Scientist: The target is an MmcQ/YjbR family DNA-binding protein from Lentihominibacter, possibly a single domain of it.

Target sequence: MIIDINDIFKYKVINELKLLDYGFKKTNFGFIKEIPIIGNKFNMIITIYADGSVQYKVVDTEEREEYIPVSVKSAEGSFIGKIREACEKFLLEISQKCFDTEMFKGEQTKRILDFIRSKHETEPEFLWDRYPDYAVFRRYDNDKWFALIMTVDKAKLGFSKHENAEIIDLKADPHYVKCLLDEKGFYPAYHMNKKHWFTVFLDESISDDIIFSLISSSFECVGDK

Starting minibinder sequence: QLSREEEKELLFSEFLEAQREARAYNAKNGDDDDDDDMGDPARFLRSLEGDDDADDDDDDDDGPYNDEPLALFFKLFAFLRSN

Predicted structure:
Amino acid sequence: MIIDINDIFKYKVINELKLLDYGFKKTNFGFIKEIPIIGNKFNMIITIYADGSVQYKVVDTEEREEYIPVSVKSAEGSFIGKIREACEKFLLEISQKCFDTEMFKGEQTKRILDFIRSKHETEPEFLWDRYPDYAVFRRYDNDKWFALIMTVDKAKLGFSKHENAEIIDLKADPHYVKCLLDEKGFYPAYHMNKKHWFTVFLDESISDDIIFSLISSSFECVGDK
Amino acid sequence: QLSREEEKELLFSEFLEAQREARAYNAKNGDDDDDDDMGDPARFLRSLEGDDDADDDDDDDDGPYNDEPLALFFKLFAFLRSN
């Protein structure tokens, strides 16, 4: 029932021209727009800050006061629901029309994506609605997976800190995997077969040349025999 | 005298050729354990949702294998880590 604004704008980056075309007004701190809702009984005021964060409030046009129940978890009812639905509709529309999508933030990850596109002519596939930023790469000629790129909580990888990390899963001969896991920067595969796959963090700790070579090796590994 | 980039490409080419030969040897001798790893989206999702990222105790025999690619891989790896 409560709008999850962080989810709606997850993976979204400001596009100033699109915001202006939609009718946002530029301010010192970002962008602002007022949208009448519920037959002009309320105004939805949307603020988009320079850092990409988004906030909104609903103002009762007759009372000239913020309509607080829309943001209160315990407040329910068909009227509040209609207001929330109208707000969510506009937030989803703004997210789609005024923002660009960027699934990965890390600079090394962006270079890896460019390498896979240019060297192996492969675009990422996003196969799961519940994990929309999990990217799979498969060979066109046999549909076999040769890489996965994901953002995961490091705690899921056995680290003590909860922080997001971008990782790549790659395939190798089991003897290589066994030996690689003795090397710094190589980890047991995240949810892939740990005999045949391994995980590397895309945090600059392993050089691009090493990762590129491992990607090309994985691509060959899943190829025809 | 080779440049660093040329030496990298030579080492990588040697590694890939040895890997192809080893894979061909293993396939001919019945030691190829792996077309069932085409990637299965449903199996991966079940692993994520079950929070079951445990080691897979696959009980395949390691038959004879050609370890030349392993030596070449670590030669390449050492080269890439240098400088």

Colleague: All structures and binding outcomes here are computed, and none has been measured.

Scientist: The first step mutates the binder with p.Lys8Arg, p.Leu45Phe and p.Arg81Lys. What happens?

Colleague: By the model, it is less likely to bind, so the starting design remains the parent. In that parent, Lys8 in helix 1 forms a salt bridge with target Asp209, Leu45 in helix 2 rests against target Trp128 and Tyr131, and Arg81 in helix 3 pairs with target Glu183. The variant cannot be placed reliably, so its contacts are unknown. Both charges are conserved, and the larger phenylalanine might crowd the target's rings, but no mutation is isolated.

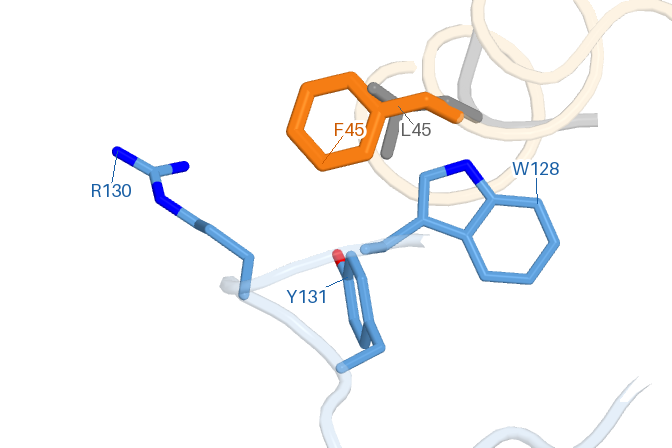
The p.Leu45Phe site with target Trp128, Arg130 and Tyr131, showing the old side chain in gray, the new one in orange and target residues in blue. These views use one predicted model apiece and draw its polar contacts as dashes; the text goes by what most predictions agree on, which may be fewer bonds.

Scientist: What about p.Asp59Glu?

Colleague: The predicted chance of binding is about the same, and the parent stays. Binder Asp59 sits in a loop with no consistent target contact. Glutamate keeps the charge and adds one carbon, yet only grazes target Lys195.

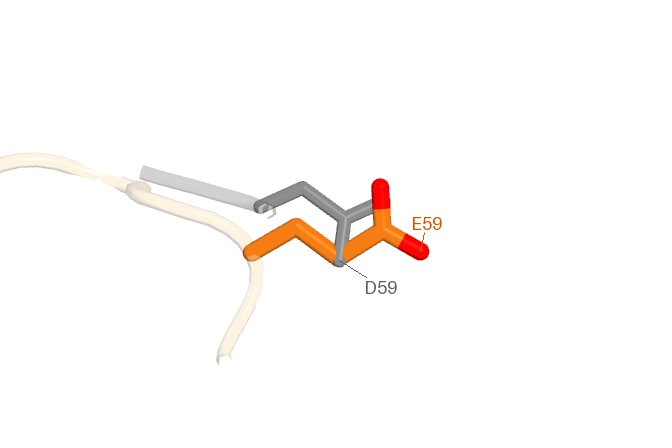
The p.Asp59Glu site, with no target residue near enough to be drawn.

Scientist: How does the combination of p.Phe15Leu, p.Met38Phe and p.Pro41His fare?

Colleague: The model makes it far less likely to bind, and it is dropped. The parent's Phe15 lies against target Tyr176 and Ser217, and its loop residue Met38 against target Lys144. Binder Pro41, in helix 2, nestles among target Leu127, Trp128 and Trp145, with a backbone hydrogen bond to Trp128. A larger, more polar histidine may fit poorly there. However, the variant has no dependable placement, and any of the three mutations could contribute.

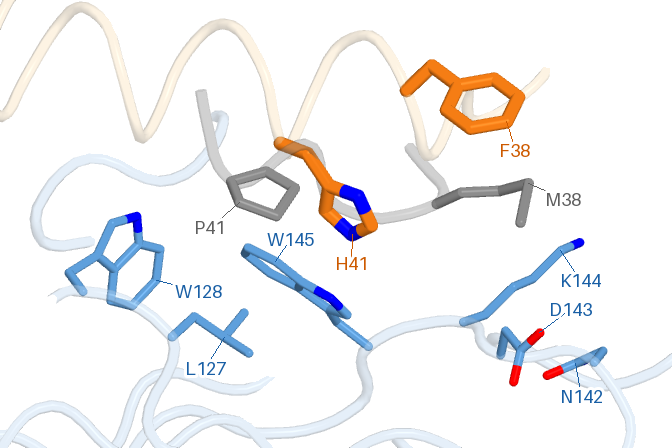
The p.Pro41His and p.Met38Phe sites, with the variant laid onto the parent's pose, near target Leu127, Trp128, Lys144 and Trp145.

Scientist: The next step is p.Arg20Leu, p.Leu45Glu and p.Arg81Lys.

Colleague: It is about as likely to bind, by the model, so the parent is unchanged. Leucine at binder position 20 gives up the salt bridge to target Glu220. Glu45 still touches target Trp128 but loses Tyr131, while Lys81 keeps the bridge to target Glu183 without arginine's hydrogen bond to the backbone of target Lys184. Binder Asp37 also gains a bridge to target Lys171, which may offset the losses. Lysine at 81 is tolerated in this company, so it is a weaker suspect for the first step's result.

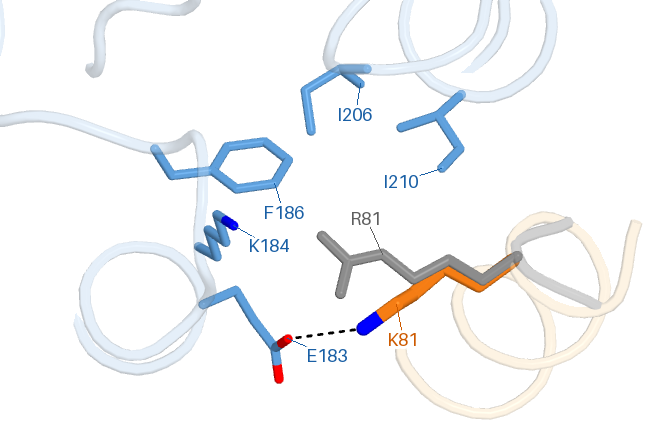
The p.Arg81Lys site with target Glu183, Lys184, Phe186, Ile206 and Ile210.

Scientist: And p.Met38Val, p.Leu45Phe and p.Asp58Glu?

Colleague: Binding becomes far less likely in the prediction, and we keep the parent. There, binder Met38 touches target Lys144, Leu45 meets target Trp128 and Tyr131, and Asp58 lies against target Lys195. The model finds no trustworthy arrangement for the variant. Both variants with Phe45 lose ground while the one with Glu45 holds level, suggesting that a bulky ring is harder to accommodate than a flexible, charged chain. Other mutations accompany each, so that remains an inference.

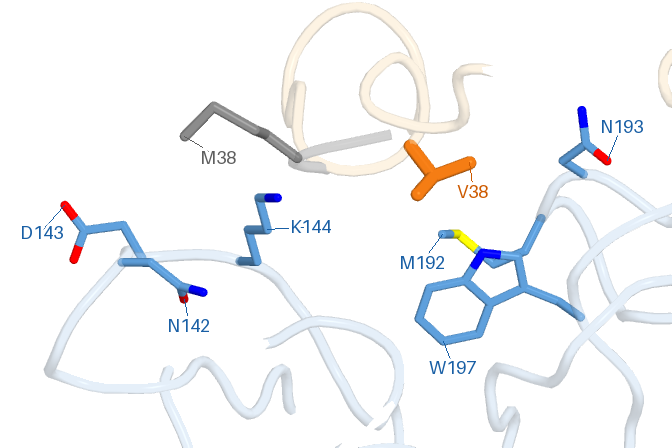
The p.Met38Val site, with the variant laid onto the parent's pose, near target Lys144, Met192, Asn193 and Trp197.

Scientist: What comes of p.Arg4Tyr with p.Gly39Asn?

Colleague: This design is more likely to bind, by the model, and becomes the parent. Binder Arg4, in helix 1, has no lasting contact, whereas tyrosine leans on target Asp209 and hydrogen-bonds to it. In the loop, Gly39 only brushes target Trp145, but asparagine lies against that residue and hydrogen-bonds to its backbone. Both new side chains offer contact surface and a polar group, and either could explain the gain. Binder Asp35 and Arg43 also gain hydrogen bonds to the target, while Asp33 loses one.

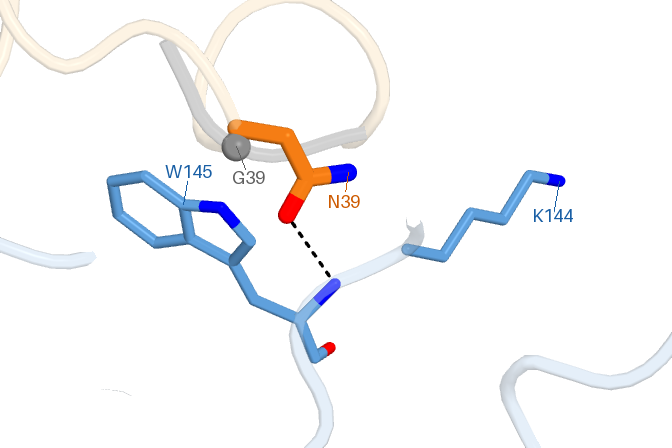
The p.Gly39Asn site with target Lys144 and Trp145.

Scientist: On that parent, what do p.Phe12Leu, p.Asp37Arg and p.Met38Gln do?

Colleague: They raise the modelled likelihood of binding, and all three are carried forward. Binder Leu12 keeps phenylalanine's contact with target Ser213 but gives up Ser216, which binder Leu16 now covers. Arg37 skims target Asn193, where the aspartate had no stable partner. Gln38 retains methionine's contact with target Met192 and loses Asn193. With the new hydrogen bonds from binder Asp35 and Arg43 gone too, the contacts do not explain the improvement.

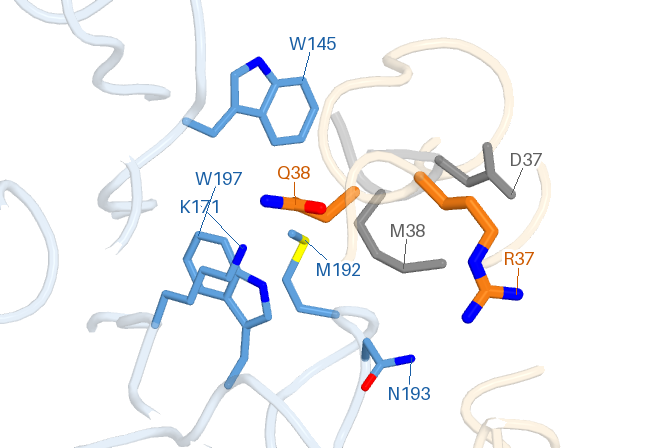
The p.Met38Gln and p.Asp37Arg sites with target Trp145, Lys171, Met192, Asn193 and Trp197.

Scientist: Next come p.Tyr4His, p.Phe15Met and p.Arg20Gln, all in helix 1.

Colleague: The model sees little change in the chance of binding, so none is kept. Binder His4 loses tyrosine's hold on target Asp209, and Met15 makes only light contact with target Tyr176 and Ser217, where the phenyl ring rested. Gln20 trades the salt bridge with target Glu220 for a hydrogen bond involving the backbone. Binder Gln19 and Arg23 also gain contacts with Glu220, perhaps compensating.

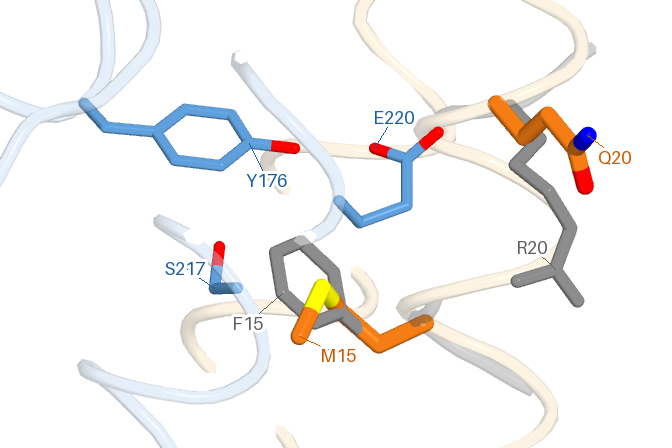
The p.Phe15Met and p.Arg20Gln sites with target Tyr176, Ser217 and Glu220.

Scientist: What does p.Asp60Val do alone?

Colleague: It leaves the binder about as likely to bind, by the model, and the parent stands. The loop's Asp60 has only a glancing contact with target Lys195. Nonpolar valine instead settles against target Pro174 and His175, and binder residues 35, 37 and 38 gain hydrogen bonds to the target. Extra contacts in a loop evidently do not guarantee a better prediction.

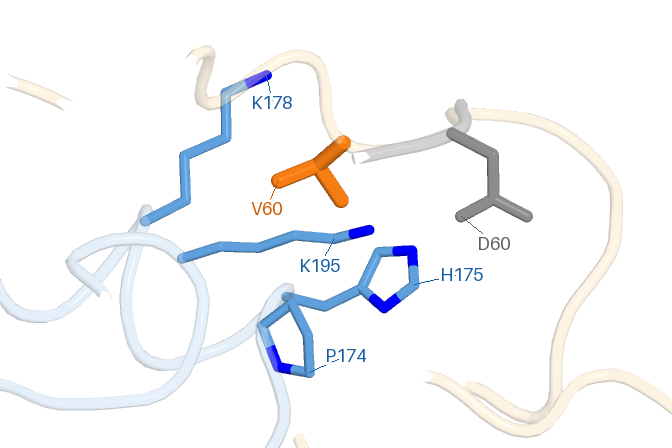
The p.Asp60Val site, with the old binder laid onto the new pose, near target Pro174, His175, Lys178 and Lys195.

Scientist: And p.Asn39Asp together with p.Asp59Glu?

Colleague: Predicted binding is essentially unchanged, so the parent is retained. Binder Asp39, close to asparagine in shape, still rests on target Trp145 and hydrogen-bonds to its backbone, though it loses target Lys144. This suggests that a short polar side chain serves here, charged or not. Glu59 loses aspartate's faint contact with target Lys195.

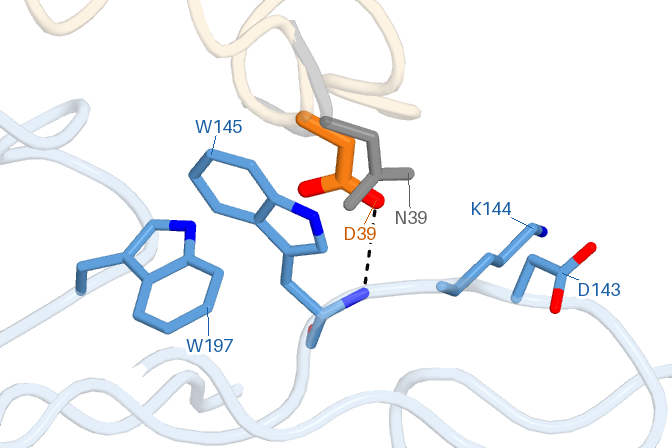
The p.Asn39Asp site with target Asp143, Lys144, Trp145 and Trp197.

Scientist: How about p.Pro41Trp?

Colleague: By the model, that makes the design less likely to bind, and proline stays. Of proline's target partners, Leu127, Trp128 and Trp145, tryptophan keeps only Trp145, and the backbone hydrogen bond to Trp128 disappears. Binder Asn39 also loses target Trp145, and Leu45 loses target Tyr131, although Asp40 gains contacts. This single mutation suggests that a compact residue lets helix 2 seat closely, which also fits the earlier histidine variant.

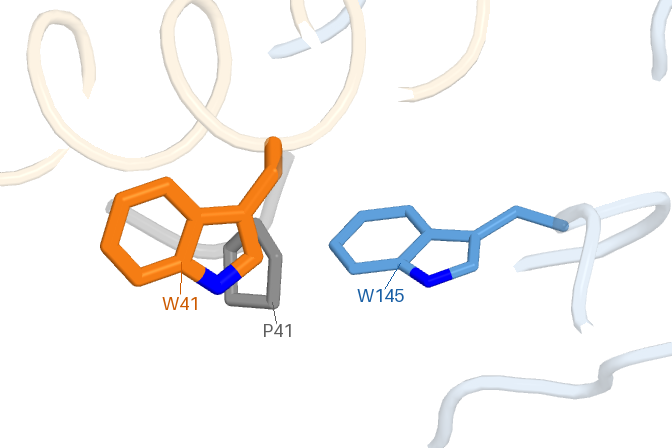
The p.Pro41Trp site, with the old binder laid onto the new pose, beside target Trp145.

Scientist: What follows from p.Gln19Thr, p.Asp40Trp and p.Phe44Val?

Colleague: The predicted likelihood of binding falls sharply, and the parent is kept. Binder Phe44 fills a largely hydrophobic pocket formed by target Trp128, Tyr134, Trp145, Leu148, Met150, His191 and Met192. Valine reaches only the two tryptophans. Binder Thr19 loses glutamine's hydrogen bonds to target Ser217 and touches Glu220 and Cys221 instead. Trp40 lies against target Trp145 and Met192, where aspartate scarcely reached Trp145. The underfilled pocket is a plausible cause, but helix 1 also loses its Tyr4 contact, and no mutation is tested alone.

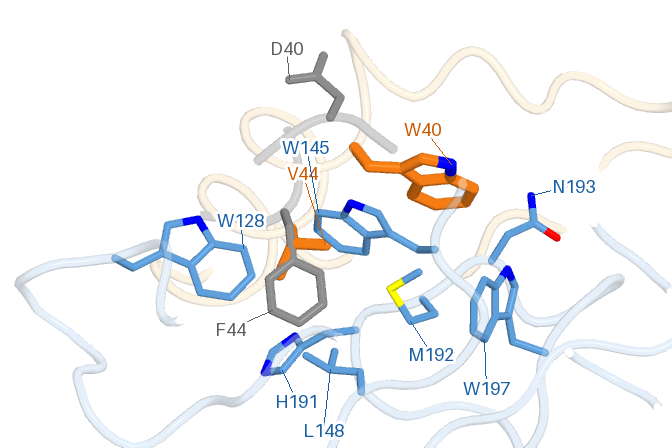
The p.Phe44Val and p.Asp40Trp sites with target Trp128, Trp145, Leu148, His191 and Met192.

Scientist: Then p.Asn39Glu, p.Leu48Trp and p.Phe77Lys?

Colleague: That variant is far less likely to bind, by the model, and is set aside. Its position on the target is uncertain, so only the parent offers clues. Binder Asn39 engages target Lys144 and Trp145, and Leu48 fits among target Tyr131, Tyr134, Tyr190 and His191. Phe77, in helix 3, covers target Leu180, Glu183, Phe186 and Ile210. Glutamate might be too long, tryptophan too bulky, or lysine too polar for that mostly greasy patch. These effects cannot be separated.

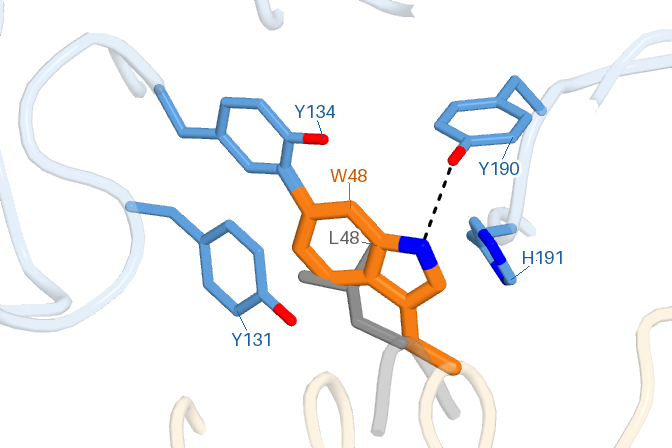
The p.Leu48Trp site with target Tyr131, Tyr134, Tyr190 and His191.

Scientist: What is the result of p.Asp31Leu?

Colleague: The model rates it more likely to bind, and it becomes the parent. Neither side chain at this binder loop position has a sustained target contact. Nearby, binder Asp35 gains a hydrogen bond to target Trp197, and Arg37 gains one to the backbone of target His191 while touching Met192. Removing a charge from this acidic loop may change how it settles. Yet those same hydrogen bonds appear with p.Asp60Val without benefit, so they are an incomplete explanation.

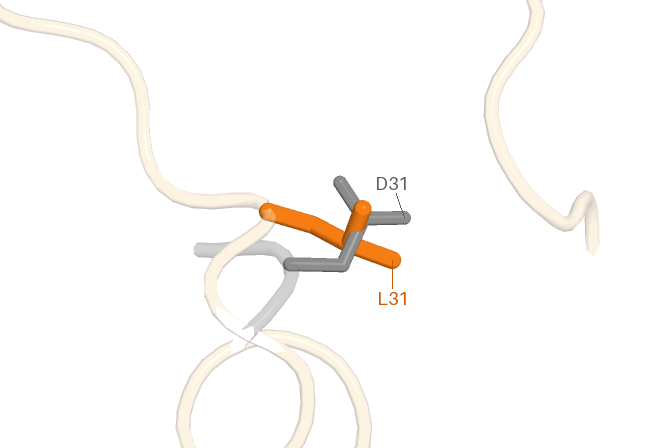
The p.Asp31Leu site, with no target residue close enough to be drawn.

Scientist: And p.Leu48Val with p.Phe74Ile?

Colleague: The modelled chance of binding hardly moves, and the parent stays. Binder Val48 keeps target Tyr131, Tyr134 and His191, losing only Tyr190, so a smaller aliphatic residue seems acceptable. Ile74 loses phenylalanine's contact with target Cys179, while binder Phe73 and Phe77 gain contacts with target Tyr176 and Leu180, respectively. The loop contacts gained in the previous step disappear.

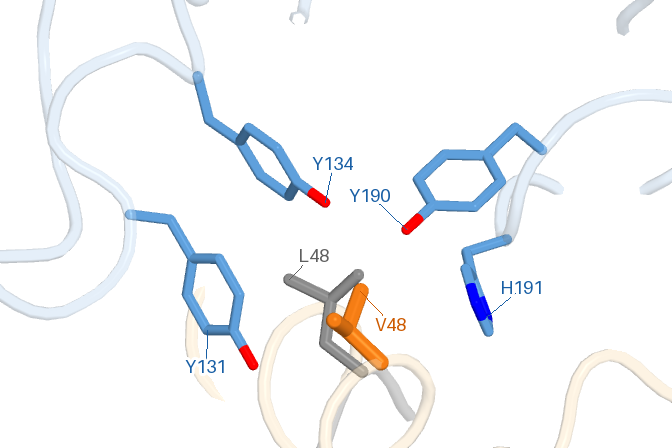
The p.Leu48Val site with target Tyr131, Tyr134, Tyr190 and His191.

Scientist: Which design is best overall?

Colleague: The one carrying p.Arg4Tyr, p.Phe12Leu, p.Asp31Leu, p.Asp37Arg, p.Met38Gln and p.Gly39Asn. By the model, it is far more likely to bind than the start, and its interface is confidently predicted.

Final sequence: QLSYEEEKELLLSEFLEAQREARAYNAKNGLDDDDDRQNDPARFLRSLEGDDDADDDDDDDDGPYNDEPLALFFKLFAFLRSN

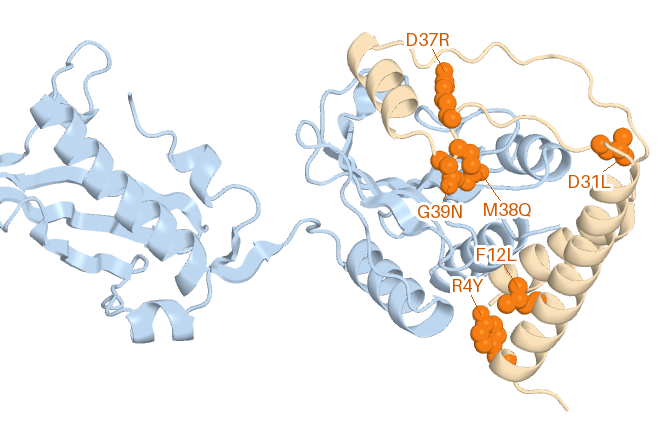
The final complex, with the target in pale blue, the binder in pale orange and side chains that differ from the start as orange spheres.

Scientist: So what does this target want from a binder?

Colleague: The predictions favor a helix 2 that fits closely against the target's aromatic surface: compact Pro41 by Trp128 and Trp145, a large ring at 44 in the pocket by Leu148 and Met150, and modest aliphatic residues at 45 and 48. Before that helix, they favor a short polar residue at 39 to meet the backbone of target Trp145, and leucine over aspartate at 31.

In helix 3, the best design keeps hydrophobic Leu70, Phe73 and Phe77 over target Tyr176, Leu180 and Phe186, with a positive residue at 81 for target Glu183. In helix 1, Tyr4 and Lys8 meet target Asp209, while Phe15 and Gln19 meet target Ser217. Binder positions 20, 59 and 60 appear forgiving.

The clearest thing to avoid is bulk at binder position 41. The predictions also disfavor large rings at 45 or 48, a small residue at 44 and lysine at 77, though that evidence comes only from combined mutations.